Pairing a minibinder with a strand of a DUF4279 protein

The surface covered by this binder is an exposed strand of a DUF4279 domain-containing protein from Bacteroidota, together with a second short strand and the hydrophobic side chains beside them. The binder has 94 residues. Every structure and binding outcome here is a prediction from computer modelling, with nothing measured.

The target sequence is: MKKNKIILSFSLLDFNDITPEEITQLLNVNPTKICVKGQRRNPKNPESPLIKQNGWMIDSPLGQYASFEDQMNSLLDIIESKIDIFRALCKMYYCEFSCAIFMYLGNEESTPWVHLDSRYNELIKELNIEFDLDLYVFPNEEVSNSNL

The starting binder is: MDFDENYKLLSEEIVFYPSPVDPNRQIPIKVKVLQLPPVPGGLRLAIFLSIRNPSDEERKKIPFKYIVKDENGKKLAEIIIDGGNNIISFVFYQ

Backbone model:
Amino acid sequence: MKKNKIILSFSLLDFNDITPEEITQLLNVNPTKICVKGQRRNPKNPESPLIKQNGWMIDSPLGQYASFEDQMNSLLDIIESKIDIFRALCKMYYCEFSCAIFMYLGNEESTPWVHLDSRYNELIKELNIEFDLDLYVFPNEEVSNSNL
Amino acid sequence: MDFDENYKLLSEEIVFYPSPVDPNRQIPIKVKVLQLPPVPGGLRLAIFLSIRNPSDEERKKIPFKYIVKDENGKKLAEIIIDGGNNIISFVFYQ
């Protein structure tokens, strides 16, 4: 049986006047992933799409099987530790929490749900951060599509 | 996520729920739902939600439950926003 997964991250996107490396230096926080505008999405495939915008991302350090609430609290701890810098960056650039959920119907796990609690809501009142949820729903089958 | 499979757009619209920290503010949620080609074992969906600050016009559009239907009108899922408890939850039908 496949287990449900939650990948929660914070992203700064669509900046042009600063590099992802400069964001890292400003925050003294290492990103999990960066995107550089104009590079190939898959560097091993010269026909893959070009990256359309710069990005600086941190994933929750707790991993994909930790609860939504624990993953969010881990990200909020990071943001609040550098709140003045994050506030300035979120005022200048597009920023979002991105939550990807992979669920497998019938896998004996409860349906994941998202609780945006008062800590989260108080933070976004001060910072202009959007919330994106990508929910992927699959059947829980032992035999997967062989052409993947 | 990789969307290079042939998918079908079922819906794309904006829904609103009350701000949990400001009861006079409505928060828009953009909803986009794709149905991926089925495999043995049933339903495949991708559901995309974005929450952002509403415009005044957007505040006037208030559903608290969003129903996902296929092209024939069959109910596939419900997206439930409980603004009172600040919870987004989902129900799926086979």

The binder's third strand pairs with target F131 to V137 through backbone hydrogen bonds, and its sixth strand pairs with target V114 and L116. Each mutant carries one or more replacements in the binder and is compared with the template, the best design so far, which at first is the starting binder.

What is the verdict on L45N? Detrimental, by prediction. Binder L45, in the third strand, bonds to the backbone of target V137 and packs against its side chain. Asparagine is similar in size but polar, so it probably suits that greasy neighbour poorly. The mutant has no reliable modelled pose, which leaves its new contacts unknown.

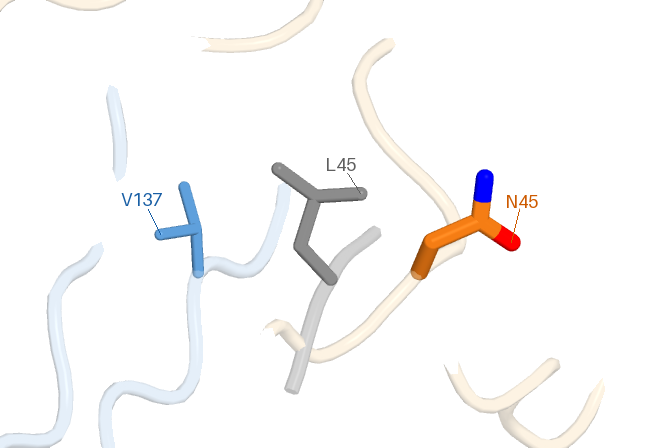
L45N beside target V137, with the old side chain gray, the new one orange and the target blue. In every panel, a dashed line is a polar contact in that particular model; the description keeps to bonds found in a majority of the models.

Would V21L/I47E be a step backward for this binder? Yes, predicted binding worsens greatly. Binder I47 pairs with and rests against target L135, whereas V21 lies in a loop with no lasting target contact. No clear pose emerges. Burying a carboxylate against leucine is the likelier problem, although the replacements are not tested separately.

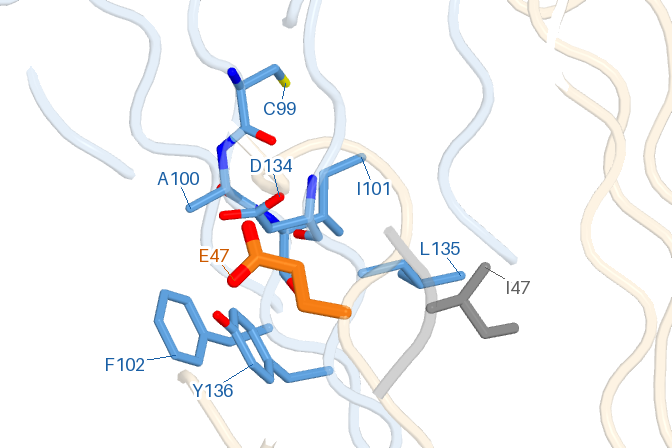
I47E overlaid on the template's pose, near target D134, L135 and Y136.

Could L49Q boost affinity for the target? No, it is expected to reduce binding sharply. Binder L49 continues the strand pairing at target L133, with leucine touching leucine. Glutamine can offer the same backbone bonds, yet the model cannot place the mutant with confidence, suggesting that the hydrophobic side chain matters too.

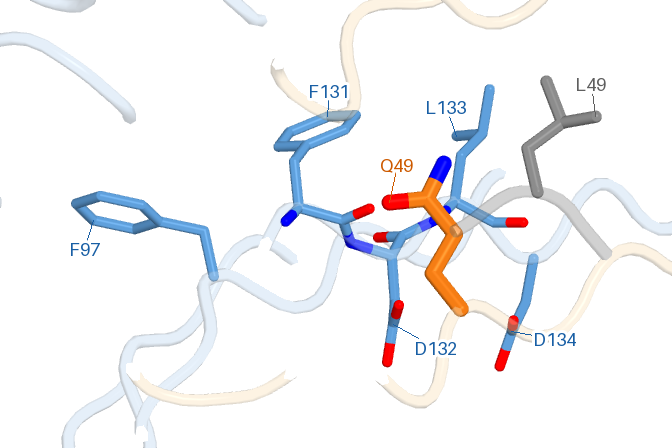
L49Q overlaid on the template's pose, near target F131, D132 and L133.

Would L45E hurt how this binder sticks to the target? Yes, it is predicted to hurt badly, and the pose becomes uncertain. Glutamate takes the place of the leucine against target V137 and fares worse than asparagine. That fits a nonpolar site, since removing water from a charge costs more than removing it from a neutral amide.

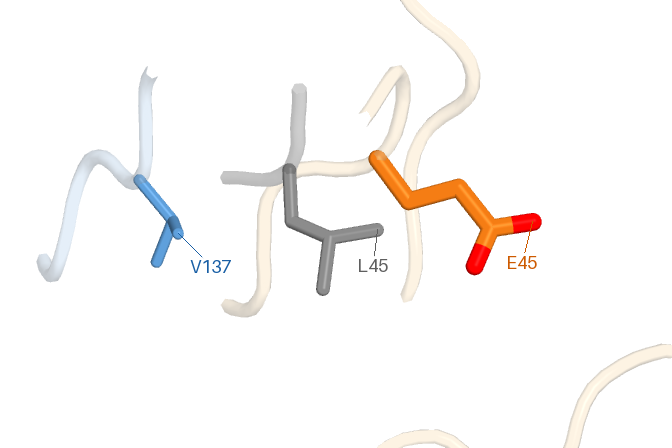
L45E overlaid on the template's pose, beside target V137.

Would F48L/S50I tighten or loosen the grip? Loosen it, the model says, without settling on a pose. These residues lie on the other face of the binder's third strand, where F48 covers target D134 and Y136 and S50 hydrogen bonds to target D132. Leucine lacks the broad ring and isoleucine lacks the hydroxyl, so either loss could be responsible.

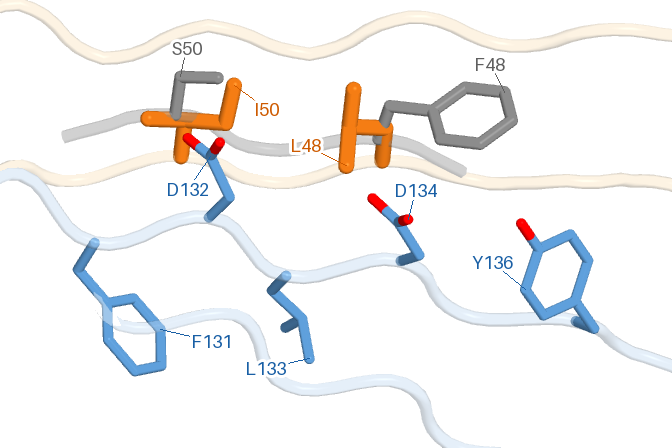
F48L/S50I overlaid on the template's pose, near target D132, D134 and Y136.

How does M1F/L36M/L43A/L49R fare? It is predicted to be highly detrimental, with no dependable pose. In the template, M1 touches target F102 and Y136, L36 touches target F138, and the loop residue L43 touches target L105. An arginine facing target L133 is a natural suspect after L49Q, but the other replacements may share the blame.

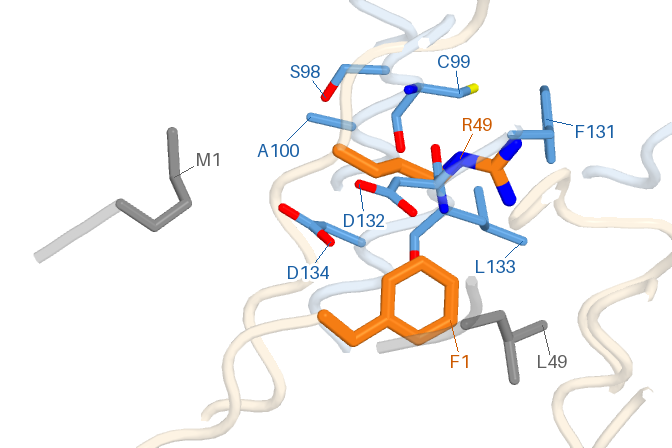
L49R and M1F overlaid on the template's pose, with target A100, D132 and L133 among the residues drawn.

Is M1Q/L45F/I87F/F90L a step backward? Yes, a long one in the prediction. Besides altering binder M1 and L45, it changes the sixth strand, where I87 lies against target W113 and H115, and F90 against target L133 and L135. Most of the new side chains are still hydrophobic, so shape may matter as well, but without a trustworthy pose no single cause stands out.

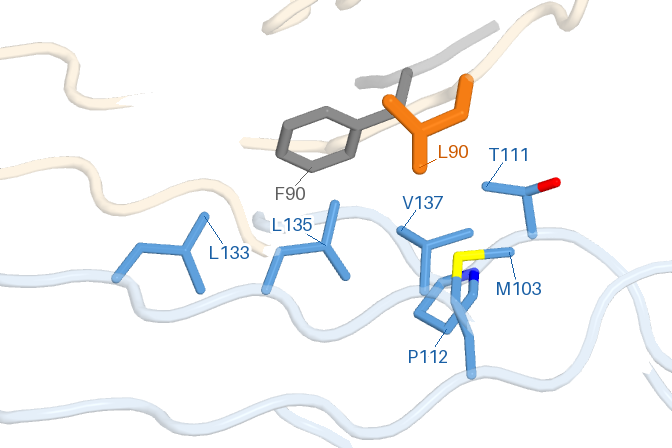
F90L overlaid on the template's pose, near target M103, L133 and L135.

Could L43H strengthen binding? No, the computed binding is weaker. Binder L43 sits in the loop just before the third strand and leans on target L105. The more polar histidine ring is plausibly a poorer partner for leucine, though the mutant's pose is too uncertain to show this.

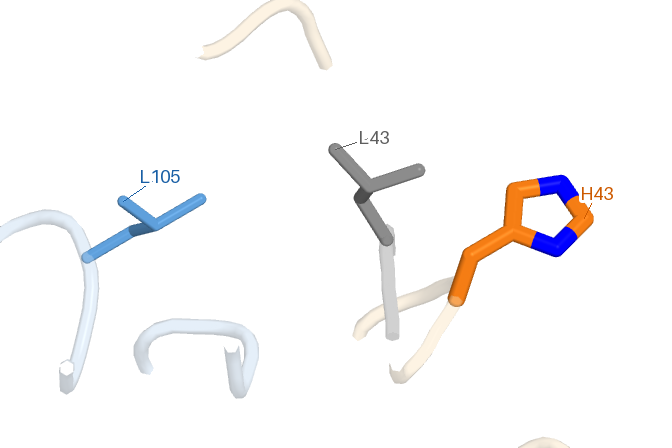
L43H beside target L105.

Would F48I hurt the binder's hold? Yes, it is predicted to, and again no firm pose results. Isoleucine is hydrophobic and comfortable in strands, but it cannot spread over target D134 and Y136 as phenylalanine does. Because this replacement comes alone, it suggests that the flat ring is useful.

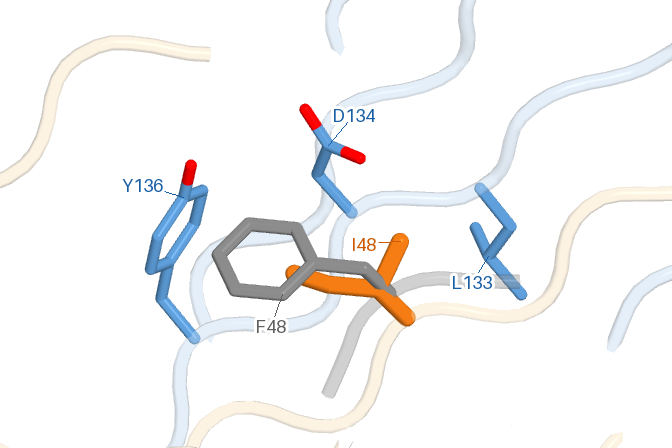
F48I overlaid on the template's pose, near target D134 and Y136.

Would L45V/S50I tighten or loosen the grip? Loosen it, by prediction, and the binder shifts. V45 pairs with target L135 instead of V137, binder L43 takes over the backbone bond to V137, and binder I47 loses L135. In effect, the strand slides by two residues. Binder R44 gains a salt bridge to target D134, but I50 only grazes target E130, where serine had bonded to D132. Either replacement might cause the slip.

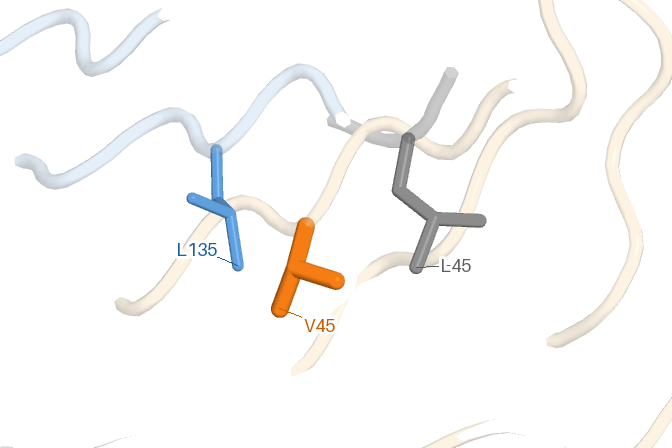
L45V beside target L135, with the old binder overlaid on the new pose.

What is the verdict on V21S? Detrimental in the model, which finds no convincing pose. Binder V21 has no steady contact with the target, so the contacts do not explain this result. An effect on the binder's own loop is possible.

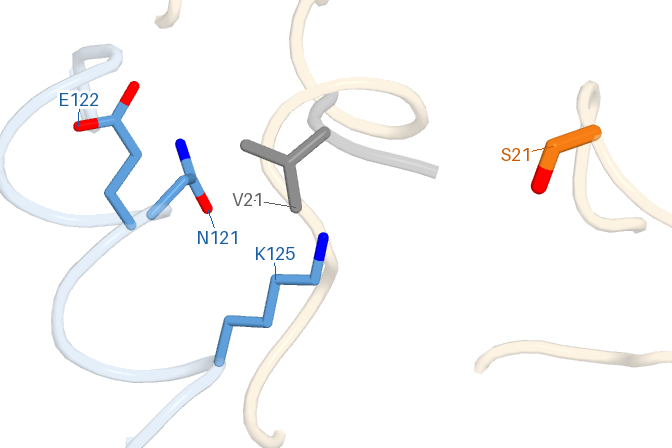
V21S overlaid on the template's pose, near target N121, E122 and K125.

Would V15I be a step backward? No, a predicted step forward, and this mutant becomes the template. Position 15 is in the binder's first strand, and neither valine nor isoleucine keeps in contact with the target. The extra carbon might improve packing within the binder, but the interface offers no explanation.

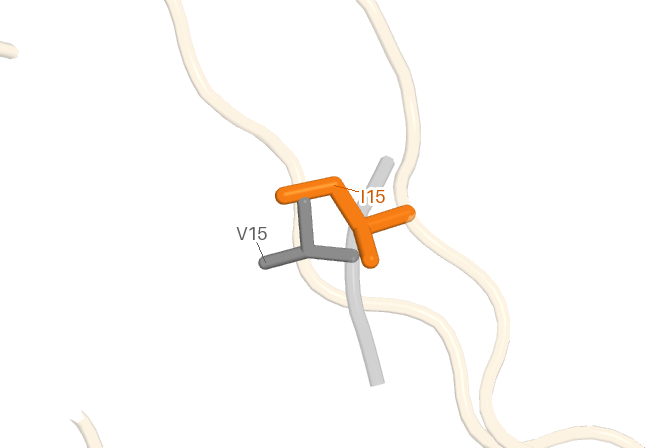
V15I, with no target residue close enough to be drawn.

Could I14T/S50K/R59F/P63G boost affinity? Yes, it is predicted to boost binding greatly, and all four replacements pass into the template. Where binder S50 made a hydrogen bond, K50 packs against target D132 and forms a salt bridge with it. In the binder's helix, F59 retains the arginine's contact with target N121 and adds target L116, a fitting partner for a nonpolar ring. Binder D56 also gains a hydrogen bond to target S118, although binder R25 comes near the like charge of target K125. Positions 14 and 63 have no steady target contact before or after. K50 and F59 are thus the likeliest contributors, but neither is isolated.

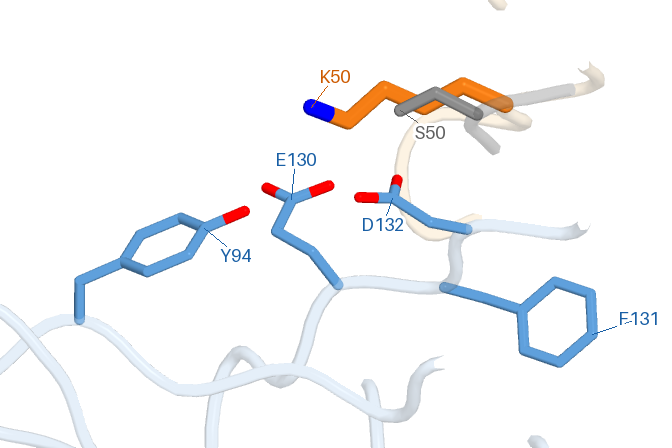
S50K among target Y94, E130, F131 and D132.

Would F3Y/I47Y/F48I/N53H hurt how the binder sticks? Yes, it is predicted to hurt severely, leaving no reliable pose. In the template, F3 touches target Y136, while the loop residue N53 touches target K125 and hydrogen bonds to target N128. F48I has already done poorly alone, and tyrosine at 47 may be too bulky or polar against target L135. Their shares of the loss cannot be separated.

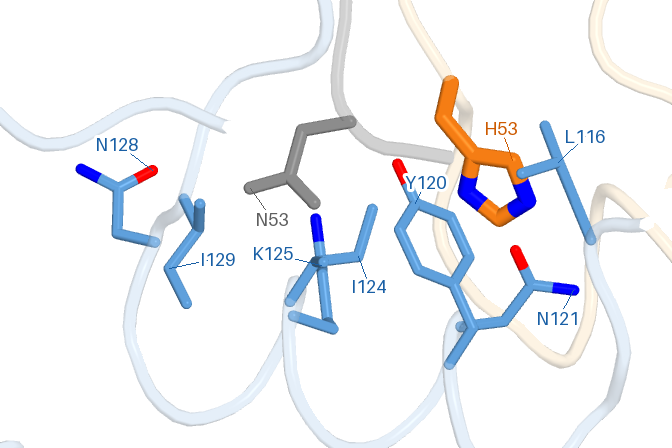
N53H overlaid on the template's pose, near target I124, K125 and N128.

Would R44I/N86Q tighten or loosen the grip? Tighten it, the model predicts, so both replacements join the template. Binder R44 lay against target F138 and P139. I44 keeps P139, packs on target V137 and bonds to its backbone, extending the pairing as a strand-favoring residue might. Binder L43 now reaches target Y136, V137 and F138. In the sixth strand, Q86 keeps the backbone bond to target L116 and the contact with D117, gives up packing on H115 and L116, and adds a hydrogen bond to S118. Binder V39 and F90 lose target P139 and T111, respectively. The gain belongs to the pair.

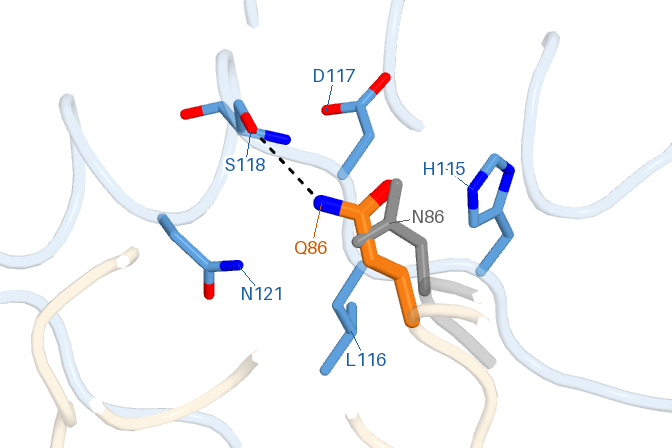
N86Q among target H115, L116, D117 and S118.

And the verdict on I87F? Neutral, as computed, so the template keeps isoleucine. Binder I87 touches target W113 and H115, while phenylalanine touches only W113. Binder M1 also loses target F102, and binder F92 loses target T111. The larger ring appears tolerated but brings no advantage.

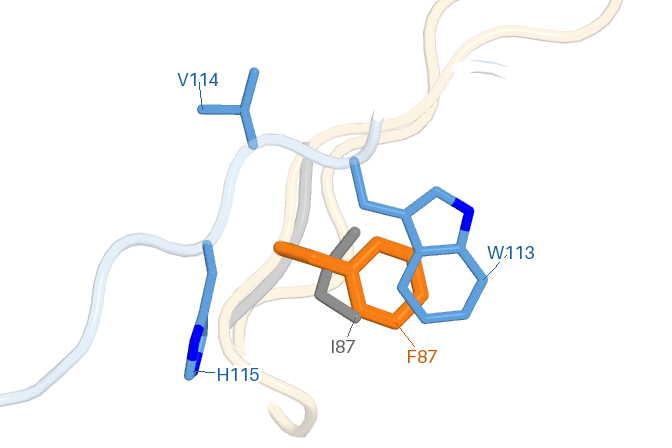
I87F beside target W113, V114 and H115.

Would F3E/I44R/A46K/F59Y be a step backward? Yes, modelled binding worsens greatly. E3 loses the contact that binder F3 had with target Y136. R44 trades target V137 and P139 for a hydrogen bond and packing with Y136, and K46 forms a salt bridge with target D132, whereas alanine sat against Y136. Y59 bonds to the backbone of target L116 in place of packing on L116 and N121. Binder M1 and L43 lose contacts too. These changed partners suggest a strand out of register, for which the new polar bonds do not compensate.

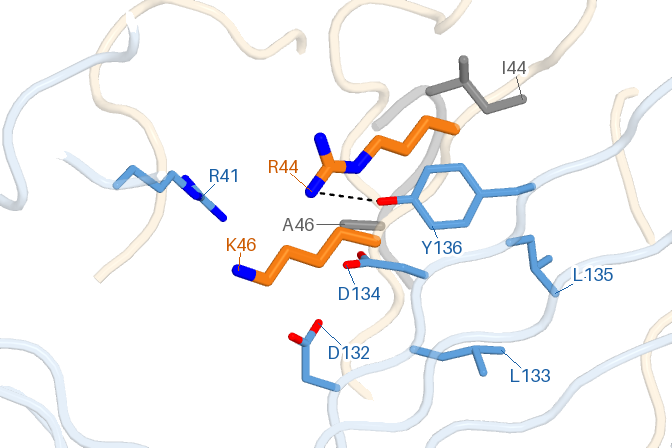
I44R and A46K near target D132, D134 and Y136, with the old binder overlaid on the new pose.

Could L43Y/L45F/L49F/F92Y boost affinity? No, it is expected to reduce binding sharply. Binder Y43 hardly reaches target V137, where leucine covered Y136 through F138. F45 still touches V137, but both it and binder I44 lose their backbone bonds there. F49 preserves the contacts with target L133. Y92 keeps target M103, L105 and V137 but loses T111 and L135. Together, the bulkier side chains may pry open the end of the strand pairing.

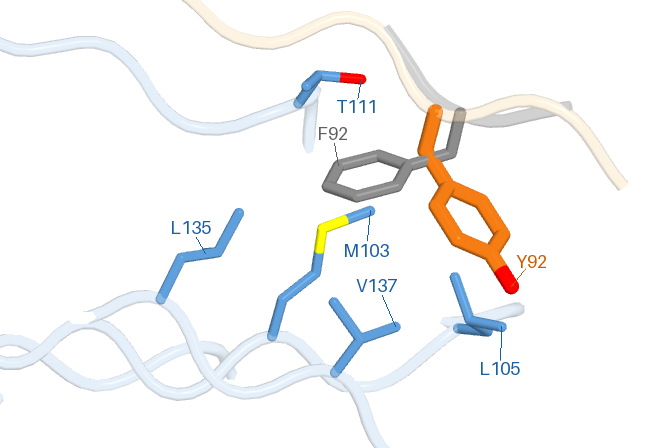
F92Y among target M103, L105, T111, L135 and V137.

The best design overall is the template carrying I14T/V15I/R44I/S50K/R59F/P63G/N86Q. It is predicted to bind far better than the starting binder, and its interface is modelled with confidence.

Its sequence is: MDFDENYKLLSEETIFYPSPVDPNRQIPIKVKVLQLPPVPGGLILAIFLKIRNPSDEEFKKIGFKYIVKDENGKKLAEIIIDGGNQIISFVFYQ

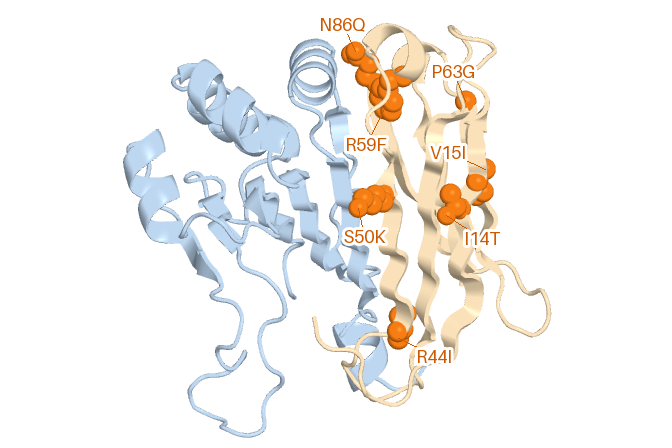
The final complex, with the target pale blue, the binder pale orange and the side chains that differ from the start as orange spheres.

The predictions favor a binder that pairs in register with the target's exposed strand. Binder L45, I47 and L49 carry that pairing and set medium-sized aliphatic side chains against target V137, L135 and L133, with F90 and F92 packing alongside. Leucine is preferred to histidine at binder position 43, and the aromatic F48 to isoleucine over target D134 and Y136. Binder position 87 accepts either isoleucine or phenylalanine against target W113.

Around this core, the favored combinations offer lysine at binder position 50 for target D132, phenylalanine at 59 for target L116, isoleucine at 44 for target V137 and P139, and glutamine at 86 for target S118, though none is tested alone. Away from the contacts, the models prefer I15 and V21. They argue against polar or charged side chains at binder positions 45, 47 and 49, against crowding that region with several aromatic rings, and against gaining a salt bridge at the cost of the strand's register.